User: The target is a DUF4432 domain-containing protein from Gammaproteobacteria: MSPVATASALHDVLTNHADYPHDYQIIYHSNFGKPILEEGARFLAPISSISPFNDYAKAGLKTWQTYAGPTKGFDEMVFNIQPLADDNHQTLAAVVNKAGDKGASIQFDTRQLPVLTLWKNTDTEKQGYVTGIEPGTSYAYPVTIEREQKRVKQLQPGASTQFDLTYTLLHSSEQVADVEKKIAAIQGDTKVTEDETPIAKE

The starting binder is a nanobody: QVQLVESGGGLVQAGGSLRLSCAASGSTVSKLYVGWYRQAPGKQRDFLAVIRTAGSISYADSVKGRFTISRDNAKNTAYLQMNSLKVEDTAVYYCAAVPSVRLATEYWGQGTQVTVSS

Predicted complex (target, then binder):
């Protein structure tokens, strides 16, 4: 019997119960480690652009697609991503192991979560060997920057918004290949822009 | 909640030195990015230096070679050693901390005044 996908759907609703408009931001901190994360693991997503969060992360930009093994003295590198989506505004991102037979994917709606933060923390296992694939309404800059960049959203009194994410464990090469195929289809002929200039230097 | 208290500011002659301290509570300093910033009246807040959780350090170009950031885990304190001080270093100096740059919450101290006289 073929295993049904090991998937979990998250449906969050945010409601403004106040009498005045309120700003909101959300980032989903979806973290992945062993046994998926290892030297030669890959990050997969259809993207239009990627840039380092700060000057420190510039050194990791050219290798954004791959993970190193646990590295003593590694400090996190964070990247700002603009994801691409299909005609129904659906997109996905994944991390897969080196062999391409284990992974995890996150499917989400870019109308709800238009940006993606990639967090790489390939420190030692004891200190934290982990990556974050983090869909959000905004990047992780202070709200003053995000408001200036027009990523802070607002809810009118009584209004609601929702966030729909599907997390899927991939436990075969066929399941990993299906994710790669979906990502390639969304990417199409669009070239990835690697923009070395962060929005804020530190 | 993390709390930061700066100390060590004061009046110093140009060419002199000061060491600022940033005592942390509510978390261990080795689990935080700790940064130093300064703000002169009417100016934007400027980044000076950061020490990251694994120990890597970055400096702003304006202070490289004159300022040194460090931490003492036993005292749960970060330091900014400021040498060869100039009148233009006059500002309120702040320490700030985050567990990760991708988290929106920042913790700030109340600031300590440094005044460099000619």
């Amino acid at each position: 019997m073929s295993p049904v996908a090991t998937a979990s759907a998250l449906h969050d609703v945010l409601t403004n119960h106040a009498d005045y408009p309120h700003d909101y931001q959300i980032i989903y901190h979806s973290n992945f480690g062993k046994p998926i994360l290892e030297e030669g693991a890959r990050f997969l997503a259809p993207i239009s652009s990627i840039s380092p969060f700060n000057d420190y992360a510039k050194a990791g930009l050219k290798t954004w697609q791959t993970y190193a093994g646990p590295t003593k003295g590694f400090d996190e590198m964070v990247f700002n991503i603009q994801p691409l989506a299909d005609d129904n505004h659906q997109t996905l991102a994944a991390v897969v192991n080196k062999a391409g037979d284990k992974g995890a994917s996150i499917q989400f709606d870019t109308r709800q979560l238009p940006v993606l933060t990639l967090w790489k923390n390939t420190d030692t296992e004891k200190q934290g060997y982990v990556t974050g694939i983090e869909p959000g309404t905004s990047y992780a800059y202070p709200v003053t920057i995000e408001r200036e960049q027009k990523r802070v959203k607002q809810l009118q009194p009584g209004a609601s918004t929702q966030f729909d994410l599907t997390y899927t464990l991939l436990h075969s090469s066929e399941q990993v290949a299906d994710v790669e195929k979906k990502i390639a289809a969304i990417q199409g002929d669009t070239k990835v822009t690697e923009d070395e200039t962060p929005i804020a230097k530190e | 909640q993390v709390q930061l208290v700066e100390s060590g500011g004061g009046l110093v002659q140009a060419g002199g030195s000061l060491r600022l301290s940033c005592a942390a509570s509510g978390s261990t300093v080795s689990k935080l990015y700790v940064g130093w910033y300064r703000q002169a009246p009417g100016k934007q807040r400027d980044f000076l230096a950061v020490i990251r959780t694994a120990g890597s350090i970055s400096y702003a170009d304006s202070v490289k070679g004159r300022f040194t950031i460090s931490r003492d885990n036993a005292k749960n304190t970060a330091y900014l050693q400021m040498n060869s001080l100039k009148v233009e270093d006059t500002a309120v100096y702040y320490c700030a901390a985050v567990p990760s740059v991708r988290l929106a919450t920042e913790y700030w101290g109340q600031g300590t005044q440094v005044t460099v006289s000619s």

Where do they meet?

Reply: Every structure and binding effect described here is predicted by computation, not measured. Numbering is sequential along each chain, not by an antibody scheme. The nanobody's CDR2 sits around target D75, while CDR3 reaches target E76, E134 and the hydrophobic F53, V78 and W119. Target E202 lies against CDR2 and the framework. Each mutant is built on and compared with the baseline, the best design so far.

User: Binder T53 hydrogen-bonds to target D75, and V98 has no lasting contact. What do T53→R and V98→R do?

Reply: They are expected to enhance affinity greatly, and this mutant becomes the baseline. In CDR2, R53 keeps a backbone hydrogen bond to target D75 and adds a salt bridge to E76 and a hydrogen bond to N121. In CDR3, R98 grazes target A140. Positive charge probably suits this acidic site, though neither mutation is tested alone.

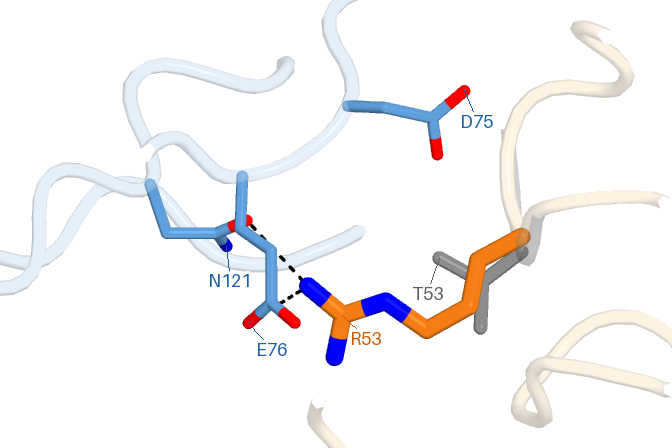
T53→R, with the old side chain gray, the new one orange, and target D75, E76 and N121 blue. In every panel, a dashed line is a polar contact in that particular model; only those that persist from model to model count as bonds in the text.

User: What about R52→K with V101→W? R52 rests on target Y56 and D75 and salt-bridges E202; V101 lies against target F53, E76 and V78.

Reply: A large loss of affinity is expected, so the baseline stays. No reliable pose emerges, leaving no contacts to explain the loss.

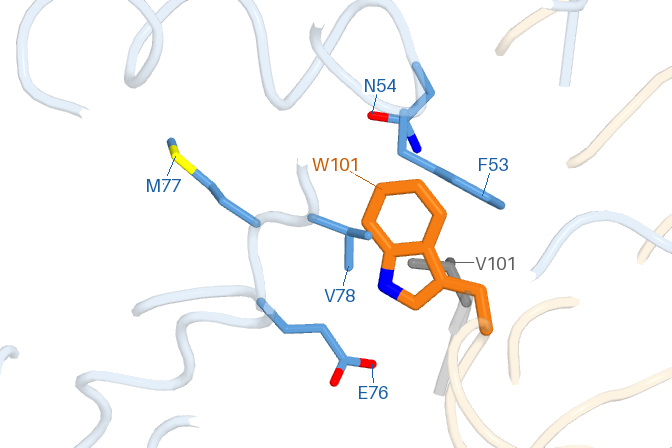
V101→W beside target F53, E76 and V78.

User: And Y33→V, V101→I and A104→P? In CDR1, Y33 hydrogen-bonds to target E76, as does V101's backbone. A104 has no stable contact.

Reply: This mutant is expected to enhance affinity, and all three mutations carry forward. V33 only brushes target E76, I101 keeps valine's contacts, and P104 has no steady partner. Binder R102 gains a hydrogen bond to target N31. Isoleucine may fill the hydrophobic patch better, and proline may stiffen CDR3.

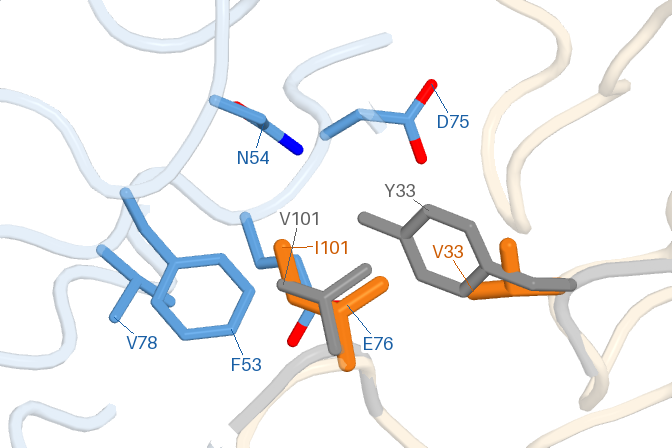
V101→I and Y33→V near target F53, E76 and V78.

User: In CDR3, R102 salt-bridges target E134, hydrogen-bonds to N31 and lies along V78 and W119. Binder L103 touches target H29. How do R102→F and L103→V fare?

Reply: Predicted affinity falls sharply, and both are dropped. F102 keeps the packing and reaches target A140, but loses the salt bridge and hydrogen bond. V103 leaves target H29. A nonpolar ring probably compensates poorly for the charge pair.

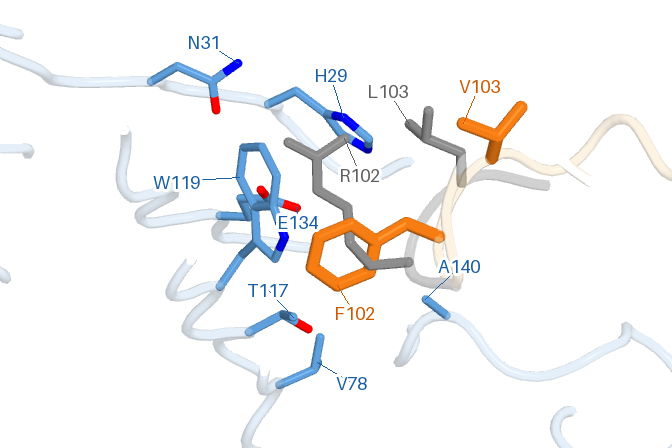
R102→F and L103→V among target H29, N31, W119 and E134.

User: What follows from R52→V, S56→M and I101→V? R52 pairs with target E202, S56 hydrogen-bonds to target D75, and I101 covers target F53 and V78.

Reply: They are expected to reduce affinity, so the baseline holds. The pose shifts, V52 lacks the salt bridge, and M56 leans on target D55 and Y56 without bonding to D75. V101 retains isoleucine's contacts. The lost polar contacts in CDR2 are a plausible cause.

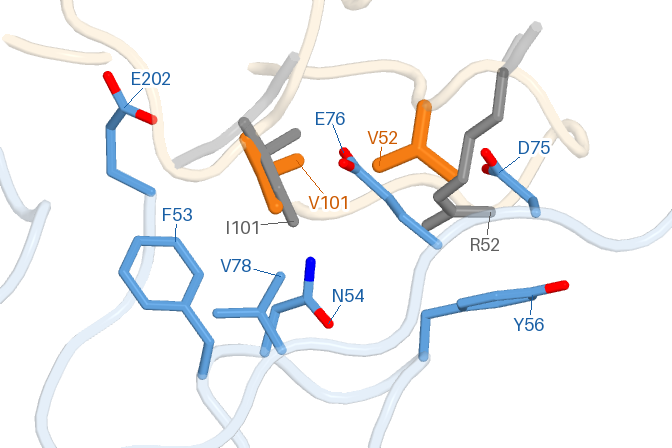
I101→V and R52→V with target F53, Y56, D75 and E202.

User: Consider V33→N, S56→L and S58→N. S56 bonds to target D75, while V33 and S58 skim target E76 and E202, respectively.

Reply: Much lower affinity is expected, and none is kept. N33 hydrogen-bonds to target E76, but L56 merely rests against target Y56 and D75. Binder R52 switches its salt bridge from target E202 to D75. Like methionine, leucine cannot replace serine's hydroxyl, which may matter here.

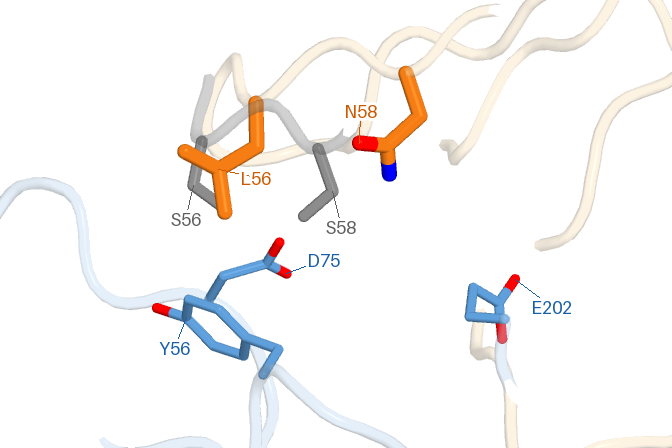
S56→L and S58→N near target Y56, D75 and E202.

User: What if R52→G comes with S100→Y? R52 contacts target Y56, D75 and E202; S100, in CDR3, hydrogen-bonds to target E76.

Reply: Expected affinity is about unchanged, and the baseline remains. G52 hardly reaches target D75, and binder R53 loses its salt bridge. However, Y100 packs against target E76 and W119, and binder Y37 hydrogen-bonds to target E202. These gains may offset the losses.

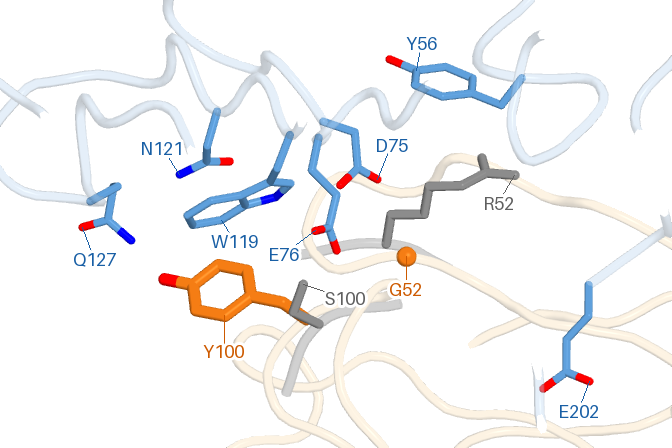
S100→Y and R52→G with target D75, E76, W119 and E202.

User: Binder A54 touches target G73 and bonds to D75 through its backbone; S100 bonds to target E76. What of A54→N with S100→T?

Reply: The pair is expected to reduce affinity and is set aside. T100 keeps its bond, and the new asparagine adds hydrogen bonds to target Y56 and G73. Yet binder G55 loses its bond to target D75, and R53 its bond to target N121. The larger residue at 54 may distort CDR2.

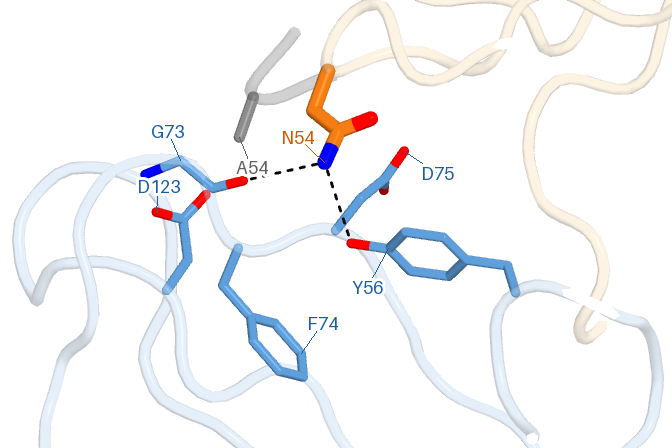
A54→N beside target Y56, G73 and D75.

User: How about G55→S and L103→V? G55's backbone bonds to target D75, and L103 leans on target H29.

Reply: No real change in affinity is predicted, so the baseline stands. S55 preserves the backbone bond, and V103 lightly touches target H29 and A140. Valine seems tolerable here, pointing to R102→F as the likelier cause of the earlier loss.

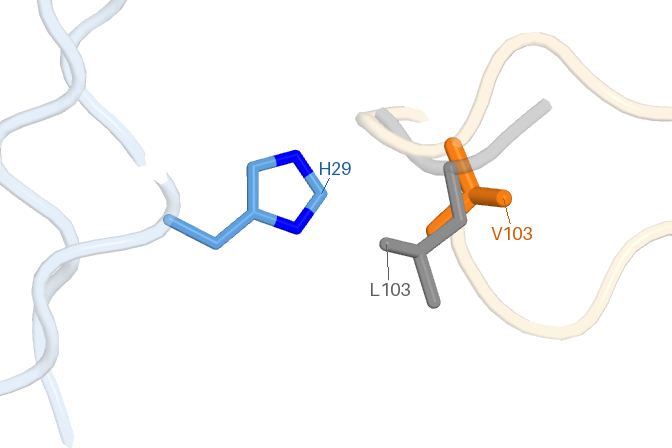
L103→V next to target H29.

User: V33 grazes target E76, and S100 hydrogen-bonds to it. What happens with V33→I and S100→N?

Reply: Affinity is expected to drop, and neither carries forward. Both new residues only brush target E76, and binder R53 loses its bond to target N121. Asparagine may lack the geometry for serine's hydrogen bond.

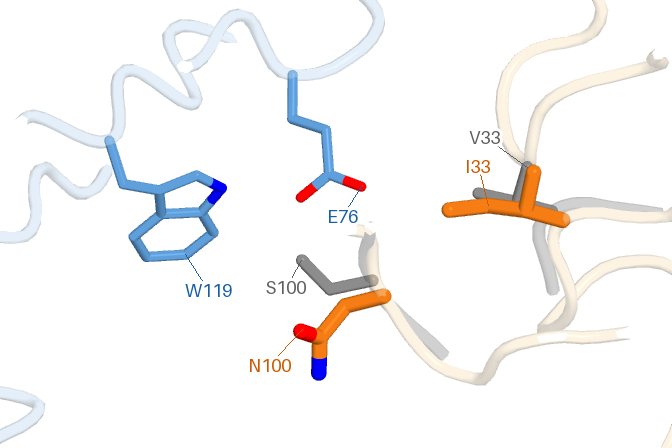
S100→N and V33→I near target E76 and W119.

User: And V50→D with R102→T? In CDR2, V50 just reaches target E202; R102 engages target N31 and E134.

Reply: These are expected to reduce affinity greatly and are discarded. D50 puts negative charge beside target E202, which loses its salt bridge to binder R52. T102 still packs against target V78 and W119 but gives up N31 and E134. Repulsion and lost charge pairs probably both contribute.

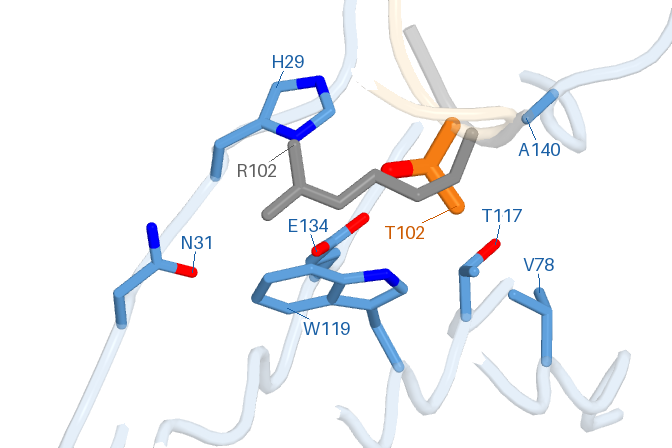
R102→T among target N31, V78, W119 and E134.

User: What do G55→F and S58→N bring? G55 has its backbone bond to target D75, and S58 skims target E202.

Reply: The prediction is far weaker binding, leaving the baseline in place. N58 rests against target E202, but binder positions 53, 55 and 56 lose their backbone bonds to target D75. Since serine keeps the bond at 55, phenylalanine's bulk may be what disrupts the loop.

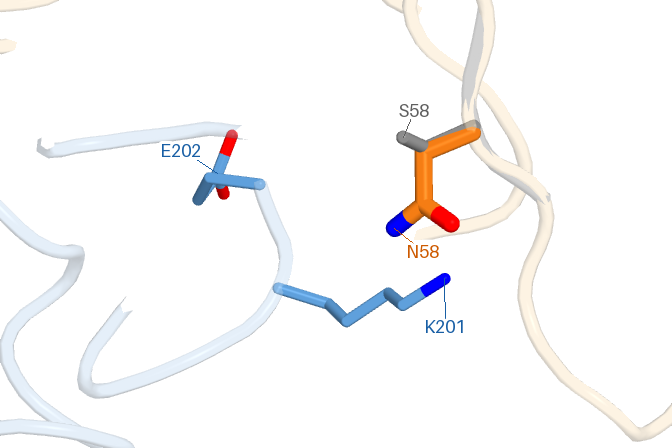
S58→N near target K201 and E202, with the old binder laid onto the new pose.

User: Take A54→E with S58→Y. A54 sits against target G73 and bonds to D75; S58 lies at the edge of target E202.

Reply: A steep reduction in affinity is expected, so neither stays. Y58 packs against target K201 and E202. E54 lies on target D75, which loses its bonds to the binder backbone at 53, 54 and 55. One carboxylate beside another probably unsettles the loop.

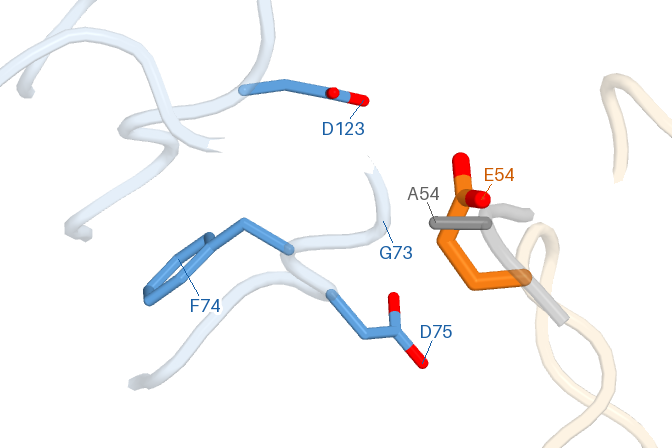
A54→E beside target G73, F74 and D75.

User: R98 brushes target A140, and S100 bonds to target E76. How do R98→Q and S100→V compare?

Reply: They are expected to reduce affinity, and the baseline is unchanged. Q98 has no lasting contact, V100 touches target E76 without a hydrogen bond, and binder R53 loses its salt bridge. Leaving that glutamate with fewer polar partners may explain the decline.

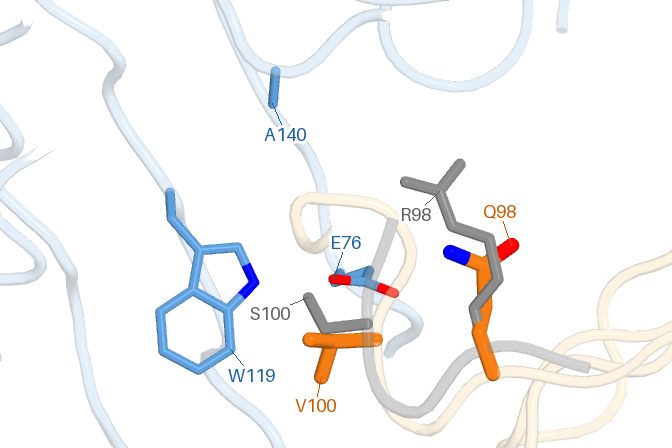
S100→V and R98→Q with target E76, W119 and A140.

User: What about T28→P and I101→Y? T28, in CDR1, has no stable contact; I101 covers target F53, E76 and V78.

Reply: Enhanced affinity is expected, making this mutant the baseline. Y101 keeps that packing and its backbone bond to target E76, and adds a hydrogen bond to target E202. Binder R98 now meets target F53, though some contacts elsewhere lapse. P28 finds no steady partner, so tyrosine's reach and hydroxyl are a plausible explanation, but the two effects are not separated.

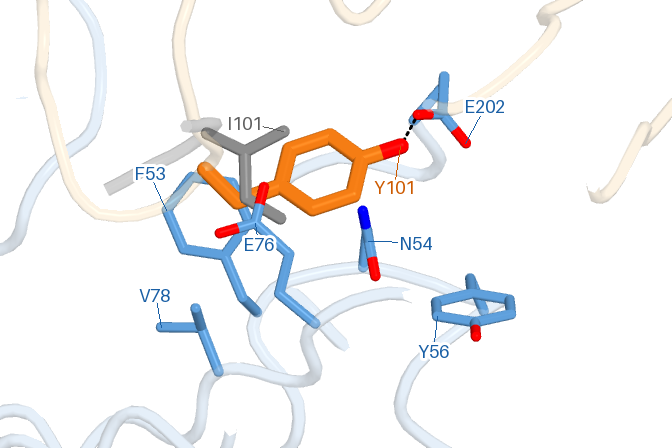
I101→Y among target F53, E76, V78 and E202.

User: And R98→Y with E106→W? R98 touches target F53 and hydrogen-bonds to A140's backbone; E106, also in CDR3, rests on target P142.

Reply: This is expected to reduce affinity greatly, so both are rejected. W106 still meets target P142, while Y98 loses arginine's contacts and only grazes target E202. Losing those contacts may be costly, as may the added bulk.

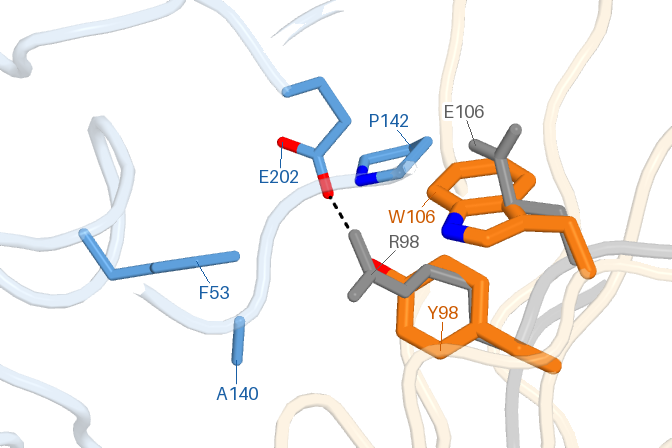
R98→Y and E106→W near target F53, A140, P142 and E202.

User: Which design is best overall?

Reply: The one carrying T28→P, Y33→V, T53→R, V98→R, V101→Y and A104→P: QVQLVESGGGLVQAGGSLRLSCAASGSPVSKLVVGWYRQAPGKQRDFLAVIRRAGSISYADSVKGRFTISRDNAKNTAYLQMNSLKVEDTAVYYCAARPSYRLPTEYWGQGTQVTVSS

Its interface is modelled confidently, and together its mutations are expected to enhance affinity greatly over the start.

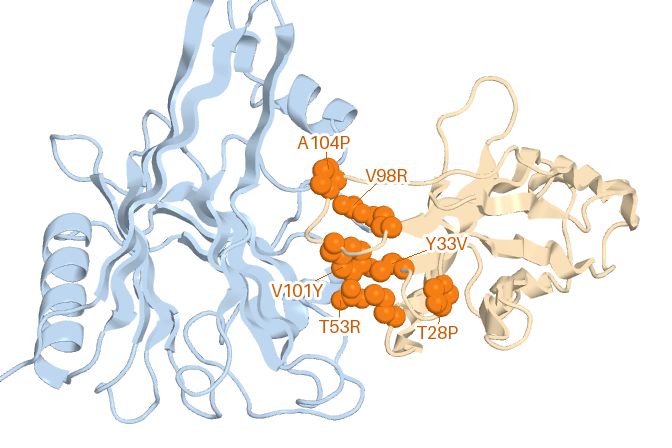
The final complex, with the target pale blue, the binder pale orange and side chains that differ from the start as orange spheres.

User: What does this target want from a binder?

Reply: The predictions favor positive charges and hydrogen-bond donors facing its acidic residues, although grouped mutations make each position's role an inference. In CDR2, they favor arginine at 53 for target E76, small residues at 54 and 55, and serine at 56, letting the backbone cradle target D75. Binder R52 pairs with target E202, though its loss appears compensable.

In CDR3, they favor arginine at 98 against target F53 and A140, tyrosine at 101 spanning the hydrophobic patch to target E202, and arginine at 102 for target E134 and N31. Serine at 100 suits target E76, while position 103 seems more forgiving. They disfavor acidic residues at 50 and 54, bulky hydrophobic ones at 55 and 56, and giving up arginine at 98 or 102.